# Mutating a nanobody against ribonuclease VapC

The starting design is a 114-residue nanobody modelled against a largely helical face of the bacterial ribonuclease VapC. All structures and outcomes here are computed, not measured.

Target sequence: MVFVDTSALYALLDRDDAHHQEAAQAFVDLLRRRVRLHTHAYVVVESFALVQRRLGMEAARVLAHDLLGVVRVAPVDEGLHQAALTATLASGRRDVSLVDWTSFLFMRDRKIEKAFAYDAHFWEQGFKPVQENHG

Starting nanobody: QVQLQESGGGLVQAGGSLRLSCAASGSDFGPIAMGWYRQAPGKQREFVAISFKSLKLSAGSVKGRFTISRDNAKNTVYLQMNSLEPEDTAVYYCNVFQDGTNYWGQGTQVTVSA

Structure prediction before any mutation:
Amino acid sequence: MVFVDTSALYALLDRDDAHHQEAAQAFVDLLRRRVRLHTHAYVVVESFALVQRRLGMEAARVLAHDLLGVVRVAPVDEGLHQAALTATLASGRRDVSLVDWTSFLFMRDRKIEKAFAYDAHFWEQGFKPVQENHG
Amino acid sequence: QVQLQESGGGLVQAGGSLRLSCAASGSDFGPIAMGWYRQAPGKQREFVAISFKSLKLSAGSVKGRFTISRDNAKNTVYLQMNSLEPEDTAVYYCNVFQDGTNYWGQGTQVTVSA
């Protein structure tokens, strides 16, 4: 199982993103291997807000129908929300968002070890990139 | 069982253009992804372009020069290669992804001379 972050979804949609080529290759490899892709509702909201603002509605349609069509989106229940909010405030780090903490707790709860992401905070939390060779 | 038929490779002078085609057959639902990889002598196979449903992705090395397009009625993917450079010389492979299975074409040689 692999967790999909906003940074990966955005990189796939924005041809000028510094990680676009890397993201494209990783995404194709994940599909080829039939890897189960998971995310949560806060990533979806964040991704739409960013994509609509920076890339427009055509890209938002691709996000909704094409990309999210192959990602299982879980709801953020009250327990996960409160735990993520507590972690955000306790950490005191302005650069690690509520969405990030929601992602880290979601991944730990579901025992997901790998993230499709271009946000170094995932590696700081001990998660692994999808493109790293672990053969 | 998906079968692939590639065409369009050949020899061209630098600055020229070629159009590659790959038709997929044997699928009841058009393939979820169709695209192109290439392999130059002594190098690893590298991603060139893919059409995943309506999402079109391409490698940075071909940005602005190569355009992928897809005819869903014919289950055919095209690679329009413009402003070709000697560095584009490689065997180009069609790739089709359907139901978790990758299908590869036999490859077509593209050679760009100075």
């Amino acid at each position: 199982m692999v967790f999909v972050d906003t940074s990966a979804l955005y990189a796939l949609l924005d041809r000028d993103d510094a990680h676009h080529q890397e993201a494209a290759q990783a995404f194709v490899d994940l599909l080829r291997r039939r890897v189960r892709l998971h995310t949560h509702a806060y990533v979806v909201v964040e991704s739409f807000a960013l994509v609509q603002r920076r890339l427009g509605m055509e890209a938002a349609r691709v996000l909704a129908h094409d990309l999210l069509g192959v990602v299982r989106v879980a709801p953020v229940d009250e327990g996960l929300h409160q735990a993520a909010l507590t972690a955000t405030l306790a950490s005191g780090r302005r650069d690690v968002s509520l969405v990030d903490w929601t992602s880290f707790l979601f991944m730990r709860d579901r025992k997901i070890e790998k993230a499709f992401a271009y946000d170094a905070h995932f590696w700081e939390q001990g998660f692994k990139p999808v493109q790293e060779n672990h053969g | 069982q998906v079968q692939l038929q590639e065409s369009g490779g050949g020899l061209v002078q630098a600055g020229g253009s070629l159009r590659l085609s790959c038709a997929a057959s044997g699928s009841d639902f058009g393939p979820i992804a169709m695209g192109w990889y290439r392999q130059a002598p002594g190098k690893q196979r590298e991603f060139v372009a893919i059409s995943f449903k309506s999402l079109k992705l391409s490698a940075g090395s071909v940005k602005g020069r190569f355009t992928i397009s897809r005819d869903n009625a014919k289950n055919t993917v095209y690679l329009q290669m413009n402003s070709l450079e000697p560095e584009d010389t490689a065997v180009y492979y069609c790739n089709v992804f359907q139901d978790g299975t990758n299908y590869w074409g036999q490859g077509t040689q593209v050679t760009v001379s100075a």

Numbering runs sequentially along each chain, not by an antibody scheme, and residues are the binder's unless marked as the target's.

In CDR2, F52 lies against target F27, L31, D66 and V70, L55 meets target V62 and L67, and S54 hydrogen-bonds to target D66. I50 rests on target V28, and L57 on target A24. CDR3 reaches target L31 and R32. In the framework, K63 forms a salt bridge with target D16, while R45 sits near the like-charged target R32. Each variant is compared with its parent, the best design so far.

## Variant 1: F52Q, G100Y

F52 covers a mostly nonpolar patch around target F27, while G100 grazes target R32 and R34. With F52Q and G100Y, the nanobody likely ranks below the parent as a binder. No reliable pose emerges, but polar glutamine may suit that patch poorly.

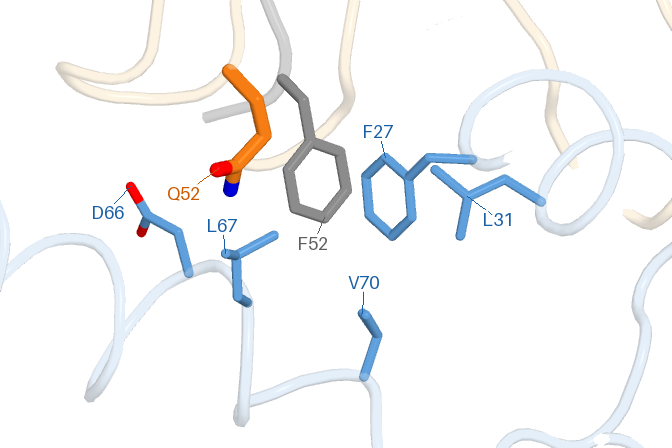
F52Q laid onto the parent's pose, with the old side chain gray, the new one orange, and target F27, L31, D66 and V70 blue. Throughout, dashed lines are the polar contacts of just the one model drawn; the text counts only contacts that most of the models share.

## Variant 2: F52Y, F97I

Both phenylalanines touch target L31, and F97 also meets target R32. In the presence of F52Y and F97I, predicted binding appears diminished. The placement is uncertain. Burying tyrosine's hydroxyl could be costly, though neither mutation is isolated.

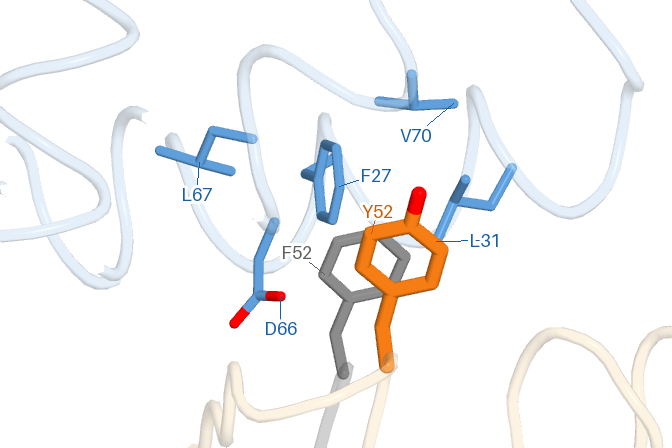
F52Y beside target F27, L31, D66 and V70.

## Variant 3: F52P, L57N

F52P and L57N replace side chains resting on target F27 and A24, respectively, and predicted affinity falls sharply. The new contacts cannot be trusted. Proline may distort CDR2, while asparagine gives up nonpolar surface.

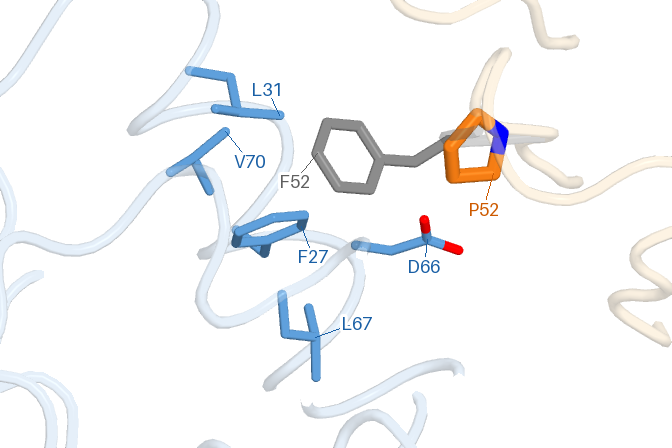
F52P overlaid on the parent's pose, near target F27, L31 and V70.

## Variant 4: I32V, L55Y

I32 in CDR1 just reaches target V70, and L55 sits against target V62 and L67. With I32V and L55Y, the binder likely ranks far below the parent. It has no dependable pose, perhaps because tyrosine is too large for leucine's place.

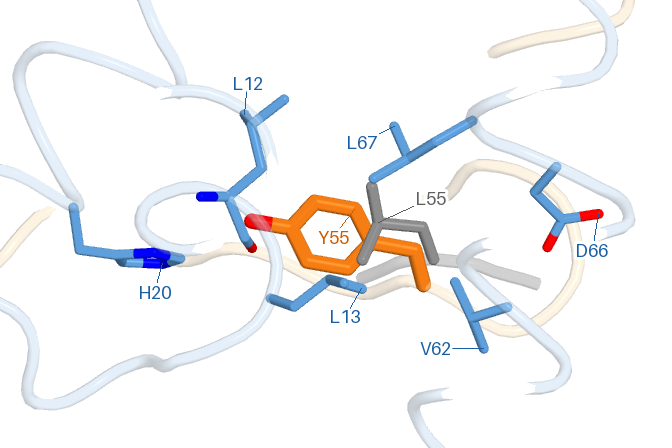
L55Y superimposed on the parent's pose, among target L12, L13, V62 and L67.

## Variant 5: F97W, N102R

F97 and N102 both lean on target R32. With F97W and N102R present, modelled binding appears greatly diminished. The complex is poorly defined. Tryptophan may crowd the site, and the new arginine could repel target R32.

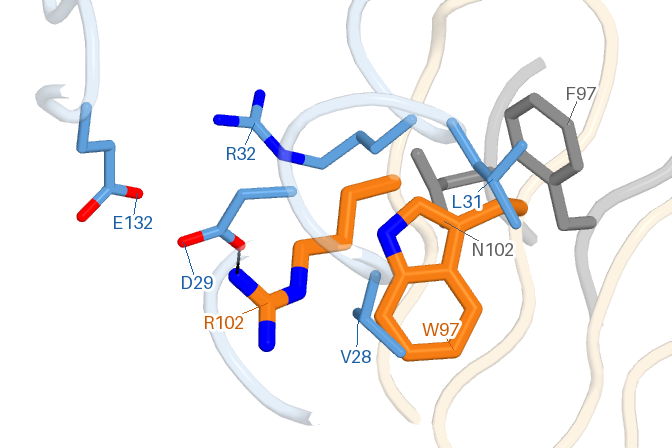
F97W and N102R near target V28, D29, L31 and R32.

## Variant 6: F52Q, G100D

F52Q again removes the ring from target F27, now with G100D replacing the glycine near target R32 and R34. Expected affinity drops steeply, and no clear pose forms. Since variant 1 shares F52Q and loses less, aspartate seems less suitable than tyrosine at position 100, despite the nearby arginines.

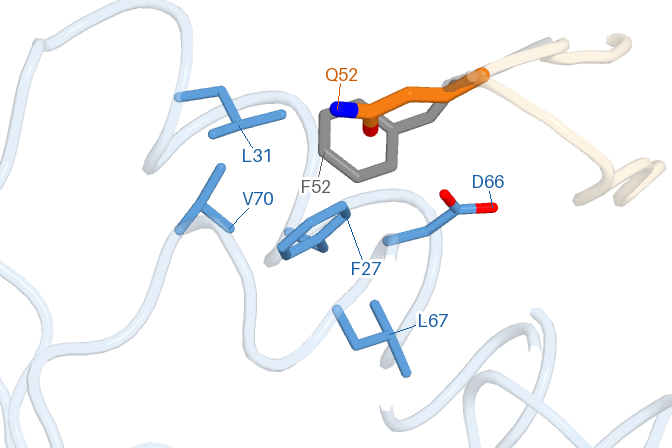
F52Q placed on the parent's pose, facing target F27, L31, D66 and L67.

## Variant 7: F52V, K53T

F52 and K53 both contact target D66. With F52V and K53T, the design likely ranks below the parent. Its position is unresolved, but two adjacent beta-branched residues may fit this loop poorly.

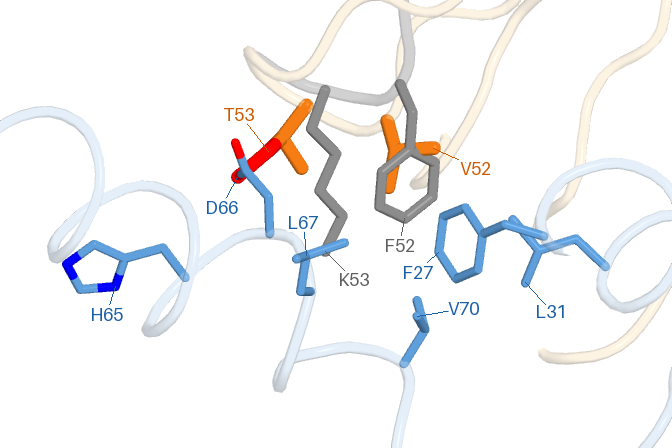
F52V and K53T beside target F27, H65, D66 and V70.

## Variant 8: F97I, G100N

F97 lies on target L31 and R32, while G100 only brushes target R32 and R34. In the presence of F97I and G100N, predicted binding appears greatly enhanced, and both mutations carry forward.

I97 keeps both contacts with a smaller side chain. N100 settles against target R34 and makes a backbone hydrogen bond with it, plausibly anchoring CDR3. F97I also appears in the losing variant 2, but beside F52Y, so its own contribution remains unknown.

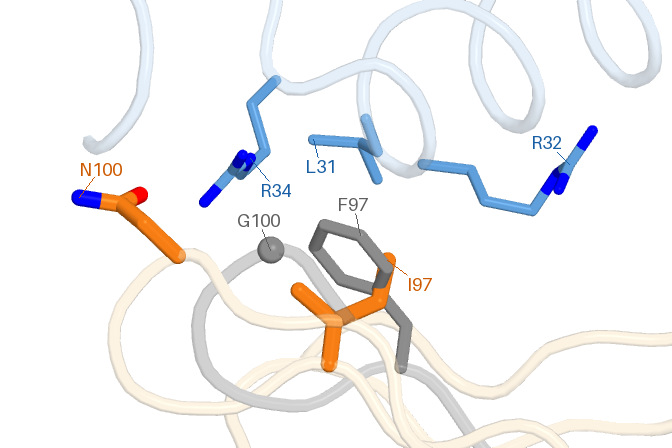
F97I and G100N with target L31, R32 and R34.

## Variant 9: F52K, K53R

In the new parent, F52 touches target F27, L31, D66, L67 and V70, and K53 touches target D66. F52K and K53R modify this pair, and computed affinity falls sharply. No convincing pose remains. Burying lysine among nonpolar residues probably costs more than attraction to target D66 repays.

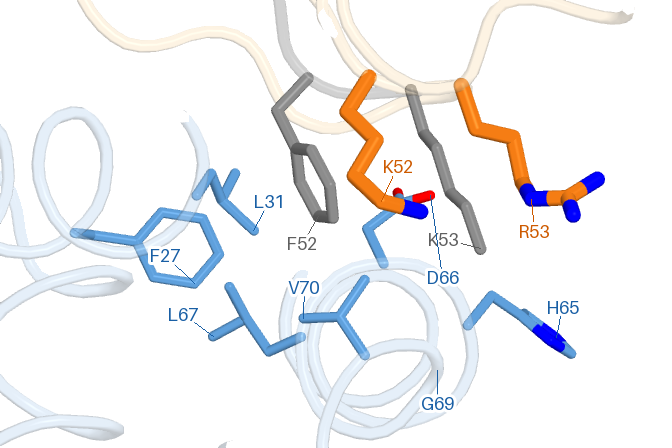
F52K and K53R near target F27, L31, D66 and V70.

## Variant 10: S58T, I97V, N100A

S58 grazes target Q21, I97 meets target L31 and R32, and N100 bonds to target R34. With S58T, I97V and N100A, the binder likely ranks far below the parent. It cannot be placed reliably, and trimming both CDR3 side chains may loosen that loop's hold.

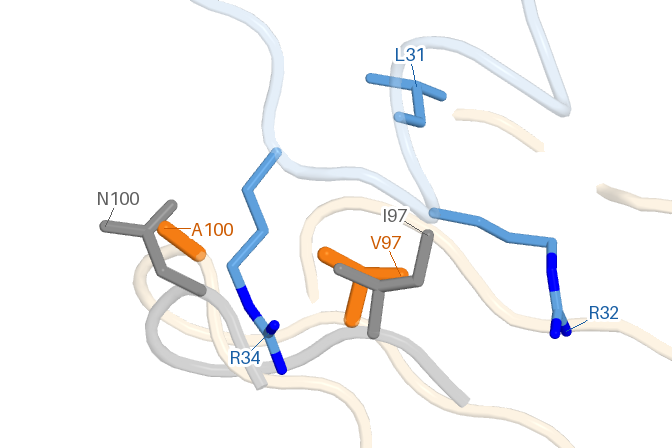
N100A and I97V beside target L31, R32 and R34.

## Variant 11: I50V, S54N, L55A

I50 rests on target V28, S54 bonds to target D66, and L55 contacts target V62 and L67. With I50V, S54N and L55A present, predicted binding appears much diminished.

The pose changes. V50 skims target L105, N54 makes a backbone hydrogen bond with target D109, and A55 touches target R108 and D109. Shortening two hydrophobic side chains may leave too little to hold the original site.

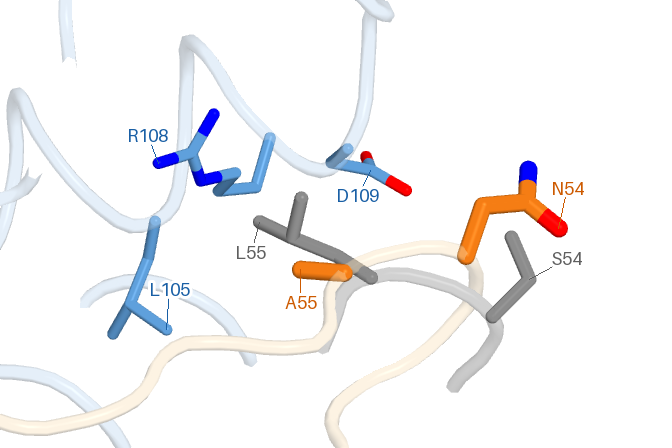
L55A and S54N near target L105, R108 and D109, with the parent laid onto the new pose.

## Variant 12: S54R, N102S

S54R and N102S alter residues that hydrogen-bond to target D66 and the backbone of target R32, respectively, and expected affinity falls.

R54 keeps the backbone hydrogen bond and forms a salt bridge with target D66, but S102 hardly reaches target R32. The lost CDR3 bond and packing may outweigh any benefit from the charge pair.

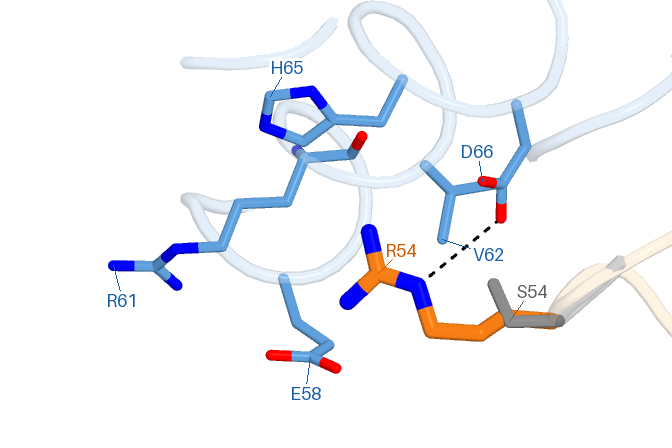
S54R among target E58, R61, H65 and D66.

## Variant 13: A59Q, I97Y

A59 lightly touches target Q21, and I97 sits on target L31 and R32. With A59Q and I97Y, the design likely ranks far below the parent. The pose is indeterminate. As in variant 5, a bulky ring may be hard to accommodate at position 97.

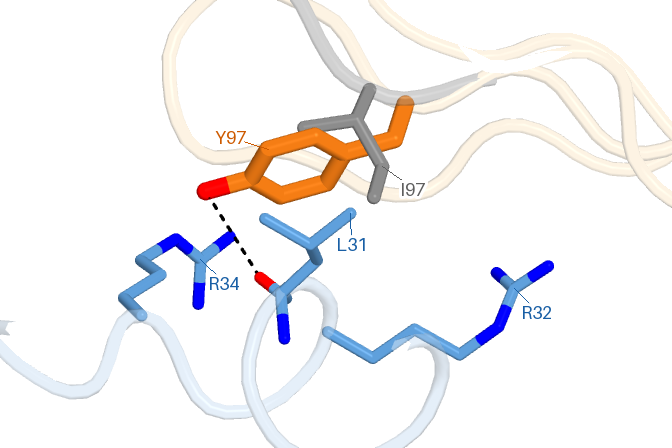
I97Y beside target L31, R32 and R34.

## Variant 14: F52L, K53Q

F52 spans the patch around target F27, L31 and V70, while K53 leans on target D66. In the presence of F52L and K53Q, modelled binding appears enhanced, making this the parent.

L52 keeps only target F27 and D66, and Q53 scarcely touches target D66. However, the unchanged L55 gains packing and a backbone hydrogen bond with target D66. The pair may let CDR2 settle closer to the helix while position 52 stays nonpolar.

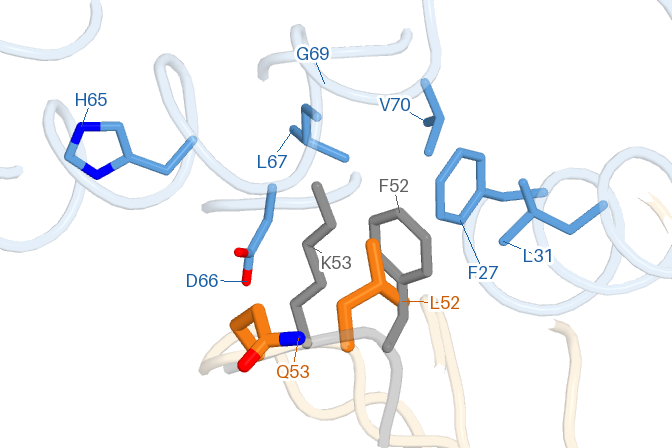
F52L and K53Q with target F27, L31, D66 and V70.

## Variant 15: L52I, S54F, L57Y

L52 contacts target F27 and D66, S54 bonds to target D66, and L57 now meets target L12, A24 and F27. L52I, S54F and L57Y reshape this stretch, and predicted affinity drops steeply. No trustworthy pose results. Two new rings and a beta branch may overcrowd the loop.

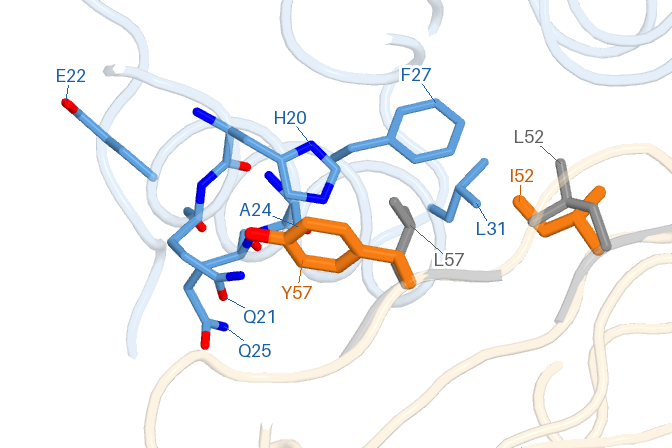
L57Y and L52I laid onto the parent's pose, near target Q21, A24, F27 and L31.

## Variant 16: I32L, S54L, Q98V

I32 grazes target V70, S54 hydrogen-bonds to target D66, and Q98 has no persistent target contact. With I32L, S54L and Q98V, the binder likely ranks above the parent, and all three are kept.

L32 now rests on target V70. L54 gives up serine's side-chain hydrogen bond, keeps the backbone one and lies along target R61, V62 and H65. Q53 gains a backbone hydrogen bond with target D66, L55 loses target L67, and V98 makes no lasting contact. Broader packing plausibly drives the gain, though no single mutation can be credited.

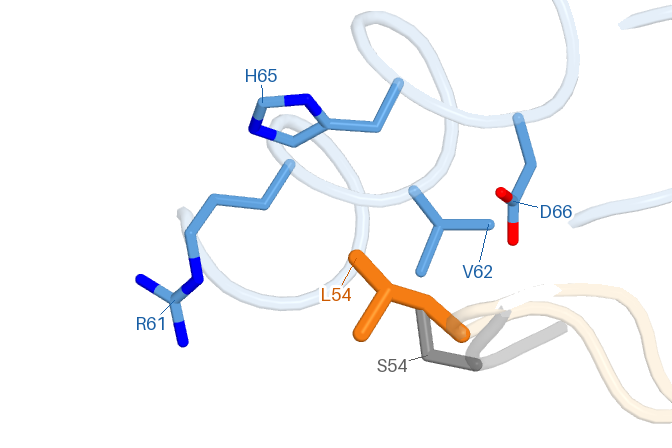
S54L beside target R61, V62, H65 and D66.

## The resulting design

Variant 16 is the best overall and is predicted to bind far better than the start. It carries I32L, F52L, K53Q, S54L, F97I, Q98V and G100N.

Final sequence: QVQLQESGGGLVQAGGSLRLSCAASGSDFGPLAMGWYRQAPGKQREFVAISLQLLKLSAGSVKGRFTISRDNAKNTVYLQMNSLEPEDTAVYYCNVIVDNTNYWGQGTQVTVSA

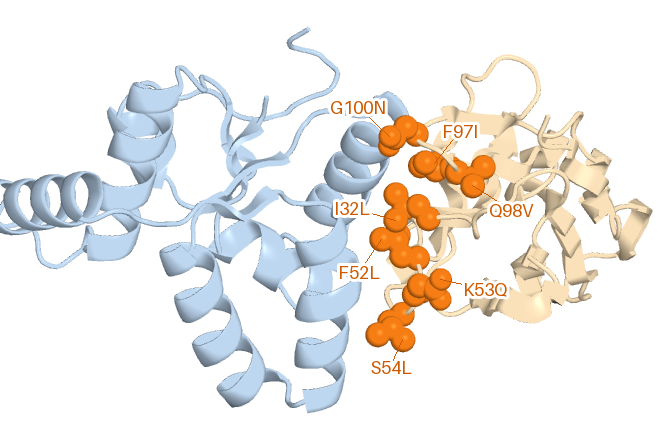
The whole final complex, with the target pale blue, the binder pale orange and side chains that differ from the start as orange spheres.

## What VapC wants from a binder

Because mutations come in groups, preferences at single positions are inferences. Along the helices, the predictions favor medium-sized aliphatic side chains: L52, L55 and L57 around target F27, L54 along target R61, V62 and H65, I50 on target V28, I97 on target L31, and L32 on target V70. Shape seems to matter, since variants with valine or isoleucine at position 52 lose.

For polar contacts, the predictions favor neutral residues making backbone hydrogen bonds: positions 53 to 55 with target D66, N100 with target R34, and N102 with target R32. They disfavor designs with polar residues or proline at 52, larger rings at 54, 55, 57 or 97, added charge at 52, 54, 100 or 102, and trimming of I50, L55, I97, N100 or N102.